Biochemist: The target is riboflavin synthase: MFTGIVQGVATIDNLVVEPGLSSFTIRFPDDQIQDVSIGASVAINGTCLTVTRQEGNRLFFDAMQETLRATTLGDLKTGDRVNFERAARIGDEIGGHLLSGHIHTTADIVSIDRPENNCTLEFEVPESWARYLFPKGYIAINGCSLTIGEVRENRFNVYLIPETLRATTFGDVSVGDRVNIEVDSQTQTIVDTLARMGYDRPAS

The starting nanobody is: QVQLVETGGGLVQPGGSLRLSCTASGFTGIIMVMTWYRQAPGKQRELVAVIIPSLDLTNYTDSVRGRFTISRDNTKNMVYLQMNSLKPEDTAVYYCNVDFGDSWGQGTQVTVSS

A model of the two together, with the target as the first chain:
Amino acid sequence: MFTGIVQGVATIDNLVVEPGLSSFTIRFPDDQIQDVSIGASVAINGTCLTVTRQEGNRLFFDAMQETLRATTLGDLKTGDRVNFERAARIGDEIGGHLLSGHIHTTADIVSIDRPENNCTLEFEVPESWARYLFPKGYIAINGCSLTIGEVRENRFNVYLIPETLRATTFGDVSVGDRVNIEVDSQTQTIVDTLARMGYDRPAS
Amino acid sequence: QVQLVETGGGLVQPGGSLRLSCTASGFTGIIMVMTWYRQAPGKQRELVAVIIPSLDLTNYTDSVRGRFTISRDNTKNMVYLQMNSLKPEDTAVYYCNVDFGDSWGQGTQVTVSS
């Protein structure tokens, strides 16, 4: 269980590719993982992975073929920076919204606008996922819980404040970058229920 | 905790009209979907009408299409069901709902008798 409050940015130190499996060595800020254990869950750019080994401030993870195909994890290389969030514990405050850490799709950054002290990112999702985009609804982008601004067809924007830009990889993105998307589970349930009932189309 | 209050029911002759109202309170965030259901005695609750405000979309079950109109007041947390050309088979307790949630009001009784 995750909340979409990114705890920091980590770096890919090493990547070993095997048939159907990639093994990541990820370097974390020293003060963020001192009490982590083998088998703990960590979201990496919003993707829930399981810690297989620890060496100091480095955690090791395995990603199976389906995860590599379905997320941006298959694009990672040594030196890349990623958002991370450790799994929520019983009694933790929930600052964002409830997230599973299972990525539904990916999106492309199609525009970046940086007016003074602000940043607006626009994303394009596959058309089949557009029905889950609601103005003022939640979305998780690379594991960061954000509020959707405007929606037009299969595109949406978000408005980022300086704290979010400092605390996440979003301060360093470029047009054309691909990001992981987890749609809001409540929104998905509502939309899928309407579709099953045949009420997702205009009345004539 | 979401609270729903339905009003506007009553006794009406076949061919008559009623306007139902629903007030929703106690929710956090935005309401994405508003719905009307009805339940006749001994029957299961059935969906009657749906409105999705952000999509400007309305839809209806076939038995009421063209006779009932769902709408909302954008300045208030209210949803309406305008029921025209009422038939005896429309007799039921009518309930509103938000976001397909588990909270229900007491409903409002509509009785259409010849």
């Amino acid at each position: 269980m995750f909340t979409g409050i990114v705890q920091g940015v980590a770096t890919i130190d090493n990547l070993v590719v095997e048939p159907g499996l990639s093994s990541f060595t990820i370097r974390f800020p020293d003060d963020q993982i001192q009490d982590v254990s083998i088998g703990a869950s960590v979201a990496i750019n919003g993707t829930c992975l399981t810690v297989t080994r620890q060496e100091g401030n480095r955690l090791f993870f395995d990603a199976m073929q389906e995860t590599l195909r379905a997320t941006t994890l298959g694009d990672l290389k040594t030196g890349d920076r990623v958002n991370f969030e450790r799994a929520a514990r019983i009694g933790d405050e929930i600052g964002g919204h409830l997230l599973s850490g299972h990525i539904h799709t990916t999106a492309d950054i199609v525009s970046i606008d940086r007016p003074e002290n602000n940043c607006t990112l626009e994303f394009e999702v596959p058309e089949s996922w557009a029905r889950y985009l609601f103005p003022k609804g939640y979305i998780a982008i690379n594991g960061c819980s954000l509020t959707i601004g405007e929606v037009r067809e299969n595109r949406f924007n978000v408005y980022l404040i300086p704290e979010t830009l400092r605390a996440t990889t979003f301060g360093d993105v470029s047009v054309g970058d691909r990001v992981n998307i987890e749609v809001d589970s409540q929104t998905q349930t509502i939309v899928d229920t309407l579709a099953r009932m045949g009420y997702d189309r205009p009345a004539s | 905790q979401v609270q729903l209050v339905e009003t506007g029911g009553g006794l009406v002759q076949p061919g008559g009209s009623l306007r139902l109202s629903c007030t929703a309170s106690g929710f956090t965030g935005i309401i994405m979907v508003m719905t009307w259901y009805r339940q006749a005695p001994g029957k299961q609750r059935e969906l009657v009408a749906v409105i999705i405000p952000s999509l400007d979309l309305t839809n209806y079950t076939d038995s009421v299409r063209g006779r009932f109109t769902i709408s909302r007041d954008n300045t208030k947390n209210m949803v309406y069901l305008q029921m025209n050309s009422l038939k005896p088979e429309d007799t039921a307790v009518y309930y509103c709902n938000v976001d397909f949630g588990d909270s229900w009001g007491q409903g409002t009784q509509v009785t259409v008798s010849s």

Structural biologist: All structures and binding effects here are computed, not measured, and may be mistaken.

Biochemist: Numbering each chain sequentially, the first mutant has L to I at position 57 and N to R at position 59, in the binder's CDR2. What happens?

Structural biologist: L57 touches target R201, while N59 meets target Y199 and hydrogen-bonds to the R201 backbone. The mutant ranks lower than the starting design, which stays. No reliable pose emerges to explain why.

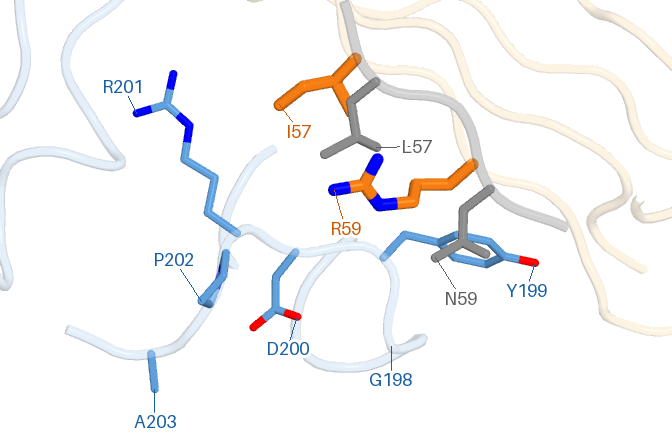
L to I at position 57 and N to R at position 59 near target Y199 and R201, with old side chains gray, new ones orange and target residues blue. Here and below, any dashes link polar atoms that lie close in one sampled model; the discussion ignores those that don't recur across predictions.

Biochemist: What about V to I at position 33, in CDR1?

Structural biologist: V33 rests against I190 and L194 on a target helix. Predicted binding is weaker, so valine stays. The binder's placement is uncertain, but the extra carbon may crowd the helix.

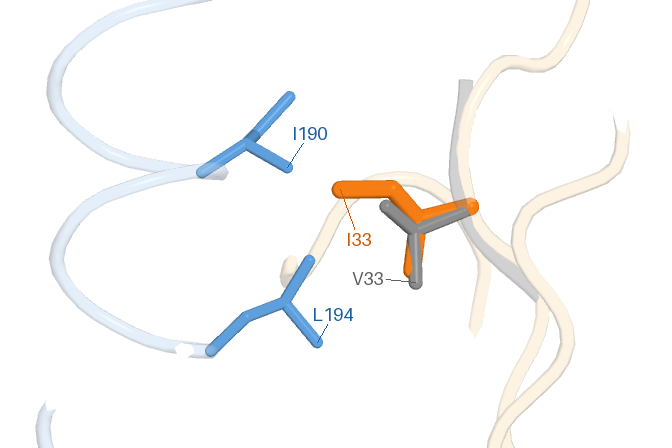
V to I at position 33, overlaid on the earlier pose beside target I190 and L194.

Biochemist: And D to N at position 99, in CDR3?

Structural biologist: D99 lies against target I190. The change is predicted to be beneficial and is kept. Asparagine retains that contact, and binder I30 gains one with target G137. A neutral amide probably costs less than a charge to bury beside isoleucine.

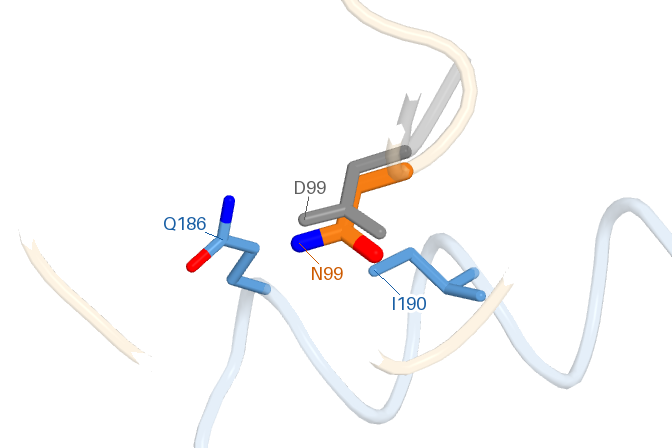
D to N at position 99, with target Q186 and I190.

Biochemist: What does N to Q at position 59 do?

Structural biologist: N59 touches target Y199 and bonds to the R201 backbone. This mutant is far inferior by the score to the best design so far. It has no dependable pose, though the longer side chain may misplace the amide.

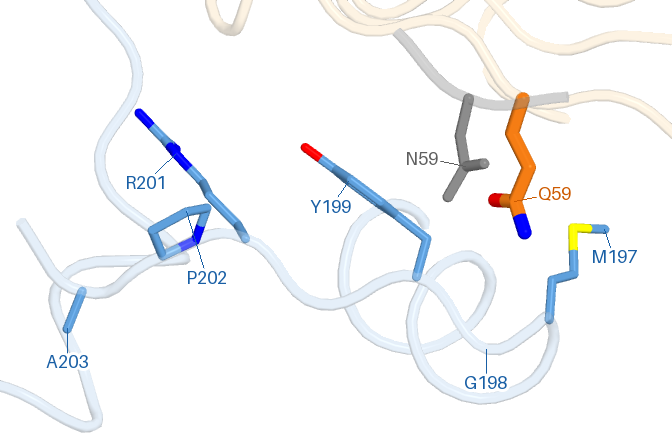
N to Q at position 59, near target Y199 and R201.

Biochemist: How about M to L at position 32, in CDR1, with S to Y at position 54, in CDR2?

Structural biologist: M32 contacts target F134, T187 and I190; S54 only grazes target F134 and P135. The modelled interaction gets much stronger, and both changes carry forward. L32 keeps methionine's partners, while Y54 reaches target F134, L194 and R201. The ring plausibly covers nonpolar surface that serine cannot, though other contacts shift too and the pair shares the credit.

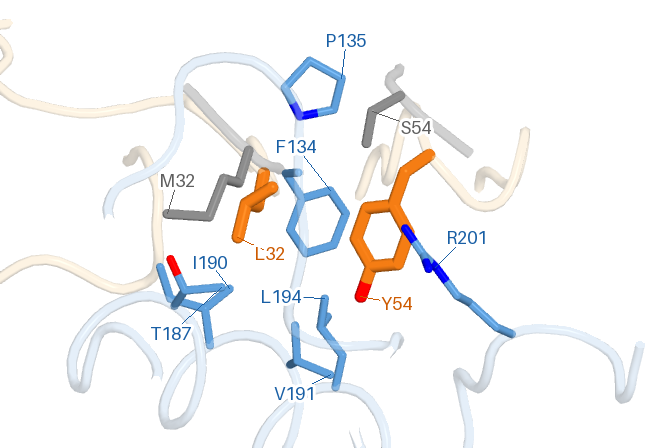
M to L at position 32 and S to Y at position 54, with target F134, I190, L194 and R201.

Biochemist: Next, L to Q at position 55, in CDR2, with N to T at position 99?

Structural biologist: L55 lies along target loop residues Y199, D200 and R201, and N99 touches target I190. The pair is predicted to be strongly deleterious and is dropped. The pose is unresolved, so either the more polar glutamine or the branched threonine could be responsible.

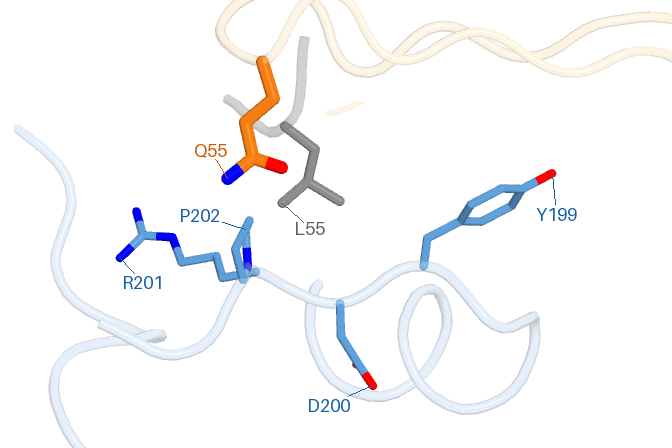
L to Q at position 55, overlaid on the earlier pose beside target Y199, D200 and R201.

Biochemist: And Y to A at position 54?

Structural biologist: Y54 spans target F134, L194 and R201. Predicted binding is much weaker, so tyrosine stays. Alanine reaches only F134, and binder L55, L57 and N59 each lose an interaction with target Y199. The ring seems both to fill space and to steady its neighbours.

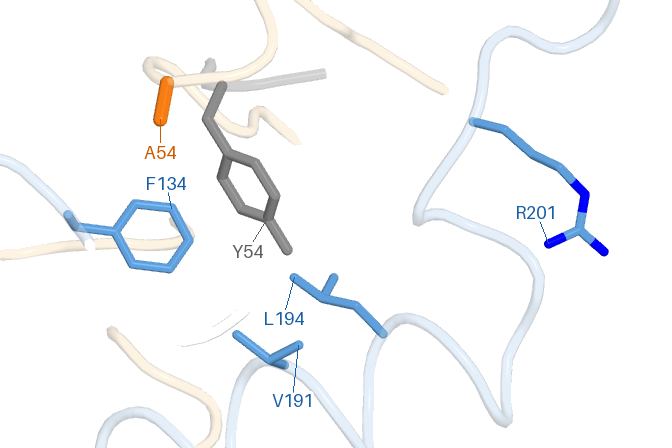
Y to A at position 54, with target F134, L194 and R201.

Biochemist: What about V to I at position 50 with L to R at position 57, both in CDR2?

Structural biologist: Both old residues touch target Y199. The mutant is superior by the score and becomes the best design so far. Both new residues still touch Y199, so the contacts don't explain the gain. Isoleucine may fit more snugly, or arginine may offer its hydrocarbon stem while keeping its charge in water.

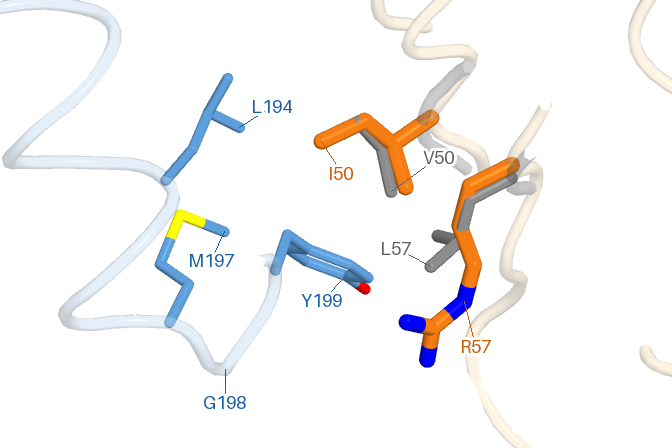
V to I at position 50 and L to R at position 57, near target M197 and Y199.

Biochemist: Take I to A at position 52, in CDR2, with F to E at position 100, in CDR3. What follows?

Structural biologist: I52 meets target L194 and Y199, and F100 covers I190, T193, L194 and M197 on the target helix. The mutant ranks far lower and is set aside. Its placement is unreliable, but shrinking one hydrophobic side chain and replacing another with a charge probably suits this greasy surface poorly.

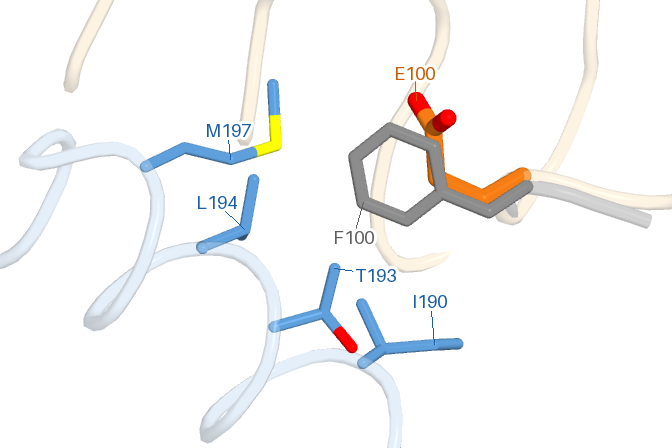
F to E at position 100, with target I190, T193, L194 and M197.

Biochemist: How does Y to G at position 54 fare?

Structural biologist: The tyrosine sits against target F134, L194 and R201. The modelled interaction gets much weaker, and Y54 is retained. Glycine makes no lasting target contact, binder V33 loses target L194, and binder L55 loses target Y199. As with alanine, removing the ring appears to loosen the surrounding interface.

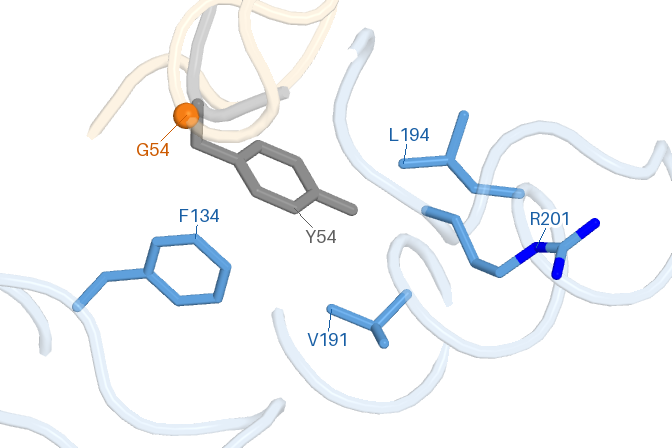
Y to G at position 54, beside target F134, L194 and R201.

Biochemist: And I to Y at position 30, in CDR1, with L to E at position 55?

Structural biologist: I30 touches target F134, K136 and G137; L55 touches target Y199, D200 and R201. Together the changes are predicted to be strongly deleterious, so neither is kept. Y30 holds on to G137 and hydrogen-bonds to target T187, but E55 has no stable partner. Repulsion from D200 may contribute, as may lost packing at either position.

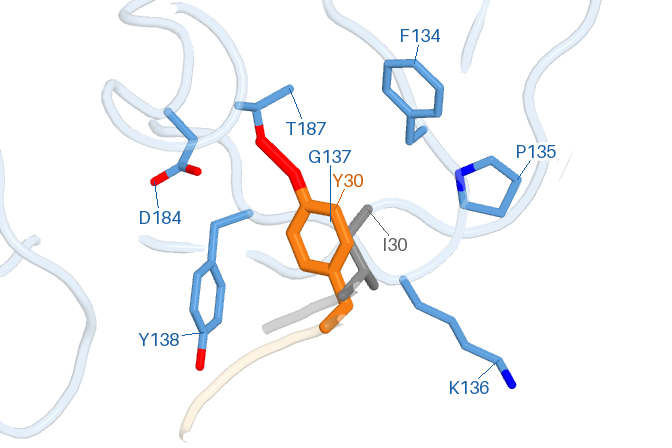
I to Y at position 30, near target F134, K136, G137 and T187.

Biochemist: What about N to P at position 99?

Structural biologist: N99 rests on target I190. Predicted binding is far weaker, and asparagine stays. There is no trustworthy pose, but proline restricts the backbone and lacks an amide hydrogen, which could distort CDR3 beside binder F100.

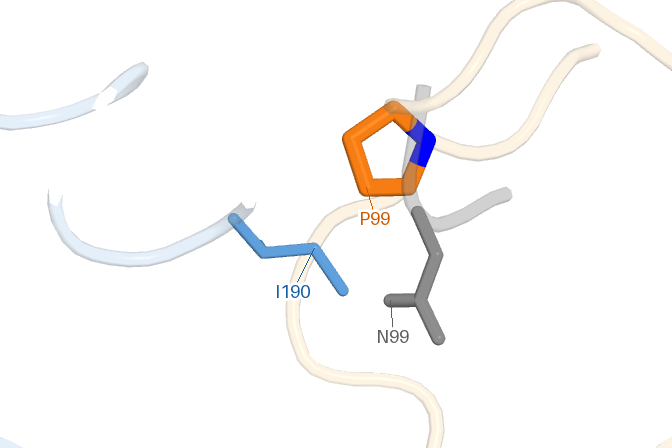
N to P at position 99, overlaid on the earlier pose beside target I190.

Biochemist: Then I to F at position 50 with L to A at position 55?

Structural biologist: Both old residues contact target Y199, and L55 also meets D200 and R201. The mutant is far inferior by the score and is discarded. F50 reaches target M197 as well as Y199, but binder F100 loses M197, and A55 only brushes target D200 and P202. The new ring may displace F100, or alanine may be too short to hold the loop.

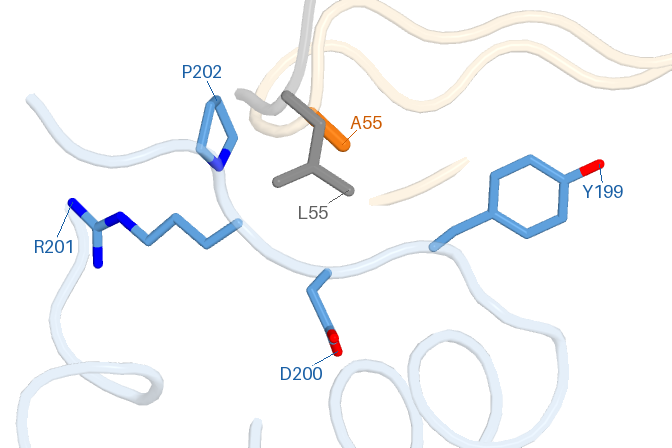
L to A at position 55, with target Y199, D200, R201 and P202.

Biochemist: How about T to L at position 28, in CDR1, with N to S at position 59?

Structural biologist: T28 hardly reaches target Q186, while N59 touches and hydrogen-bonds to target Y199. The pair is predicted to be about neutral, so the best design so far stands. L28 remains peripheral, and serine preserves both interactions with Y199, suggesting that a small polar residue suffices. Binder R57 gains a bond to the target's R201 backbone, without evident net benefit.

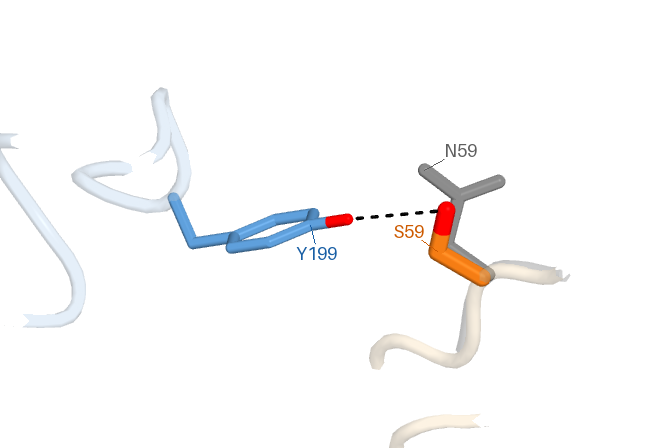
N to S at position 59, beside target Y199.

Biochemist: And I to L at position 52?

Structural biologist: I52 sits against target L194 and Y199. The mutant ranks lower, so isoleucine stays. Leucine keeps both partners, and binder Y54 gains packing and a backbone hydrogen bond with target P135. However, binder V33 and Y54 lose L194, and binder L55 loses Y199. The different branching probably nudges these neighbours out of place.

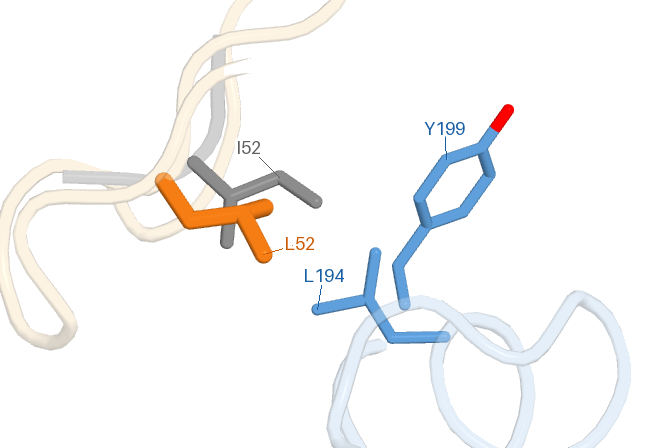
I to L at position 52, with target L194 and Y199.

Biochemist: Which design is best overall?

Structural biologist: The one carrying L32, I50, Y54, R57 and N99. Its predicted binding is far stronger than the starting design's, and its interface is modelled with confidence: QVQLVETGGGLVQPGGSLRLSCTASGFTGIILVMTWYRQAPGKQRELVAIIIPYLDRTNYTDSVRGRFTISRDNTKNMVYLQMNSLKPEDTAVYYCNVNFGDSWGQGTQVTVSS

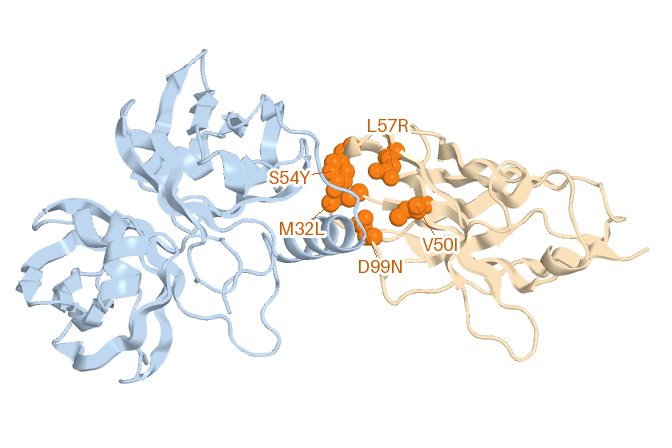
The final complex, with the target pale blue, the binder pale orange and side chains that differ from the start as orange spheres.

Biochemist: So what does this target want from a binder?

Structural biologist: The predictions favor closely fitted hydrophobic cover over the target helix around I190 and L194, and over target F134 and Y199. On the binder, that means aromatic rings at 54 and 100, supported by aliphatic side chains at 30, 32, 33, 50, 52 and 55. They also favor neutral asparagine at 99 and a short hydrogen-bonding residue at 59, while 57 accommodates arginine.

They argue against shrinking Y54, lengthening residue 59, or placing aspartate or proline at 99. Paired changes suggest, less certainly, avoiding small or polar residues at 55 and a charge at 100. Shape counts alongside hydrophobicity, since even isoleucine at 33 or leucine at 52 weakens predicted binding.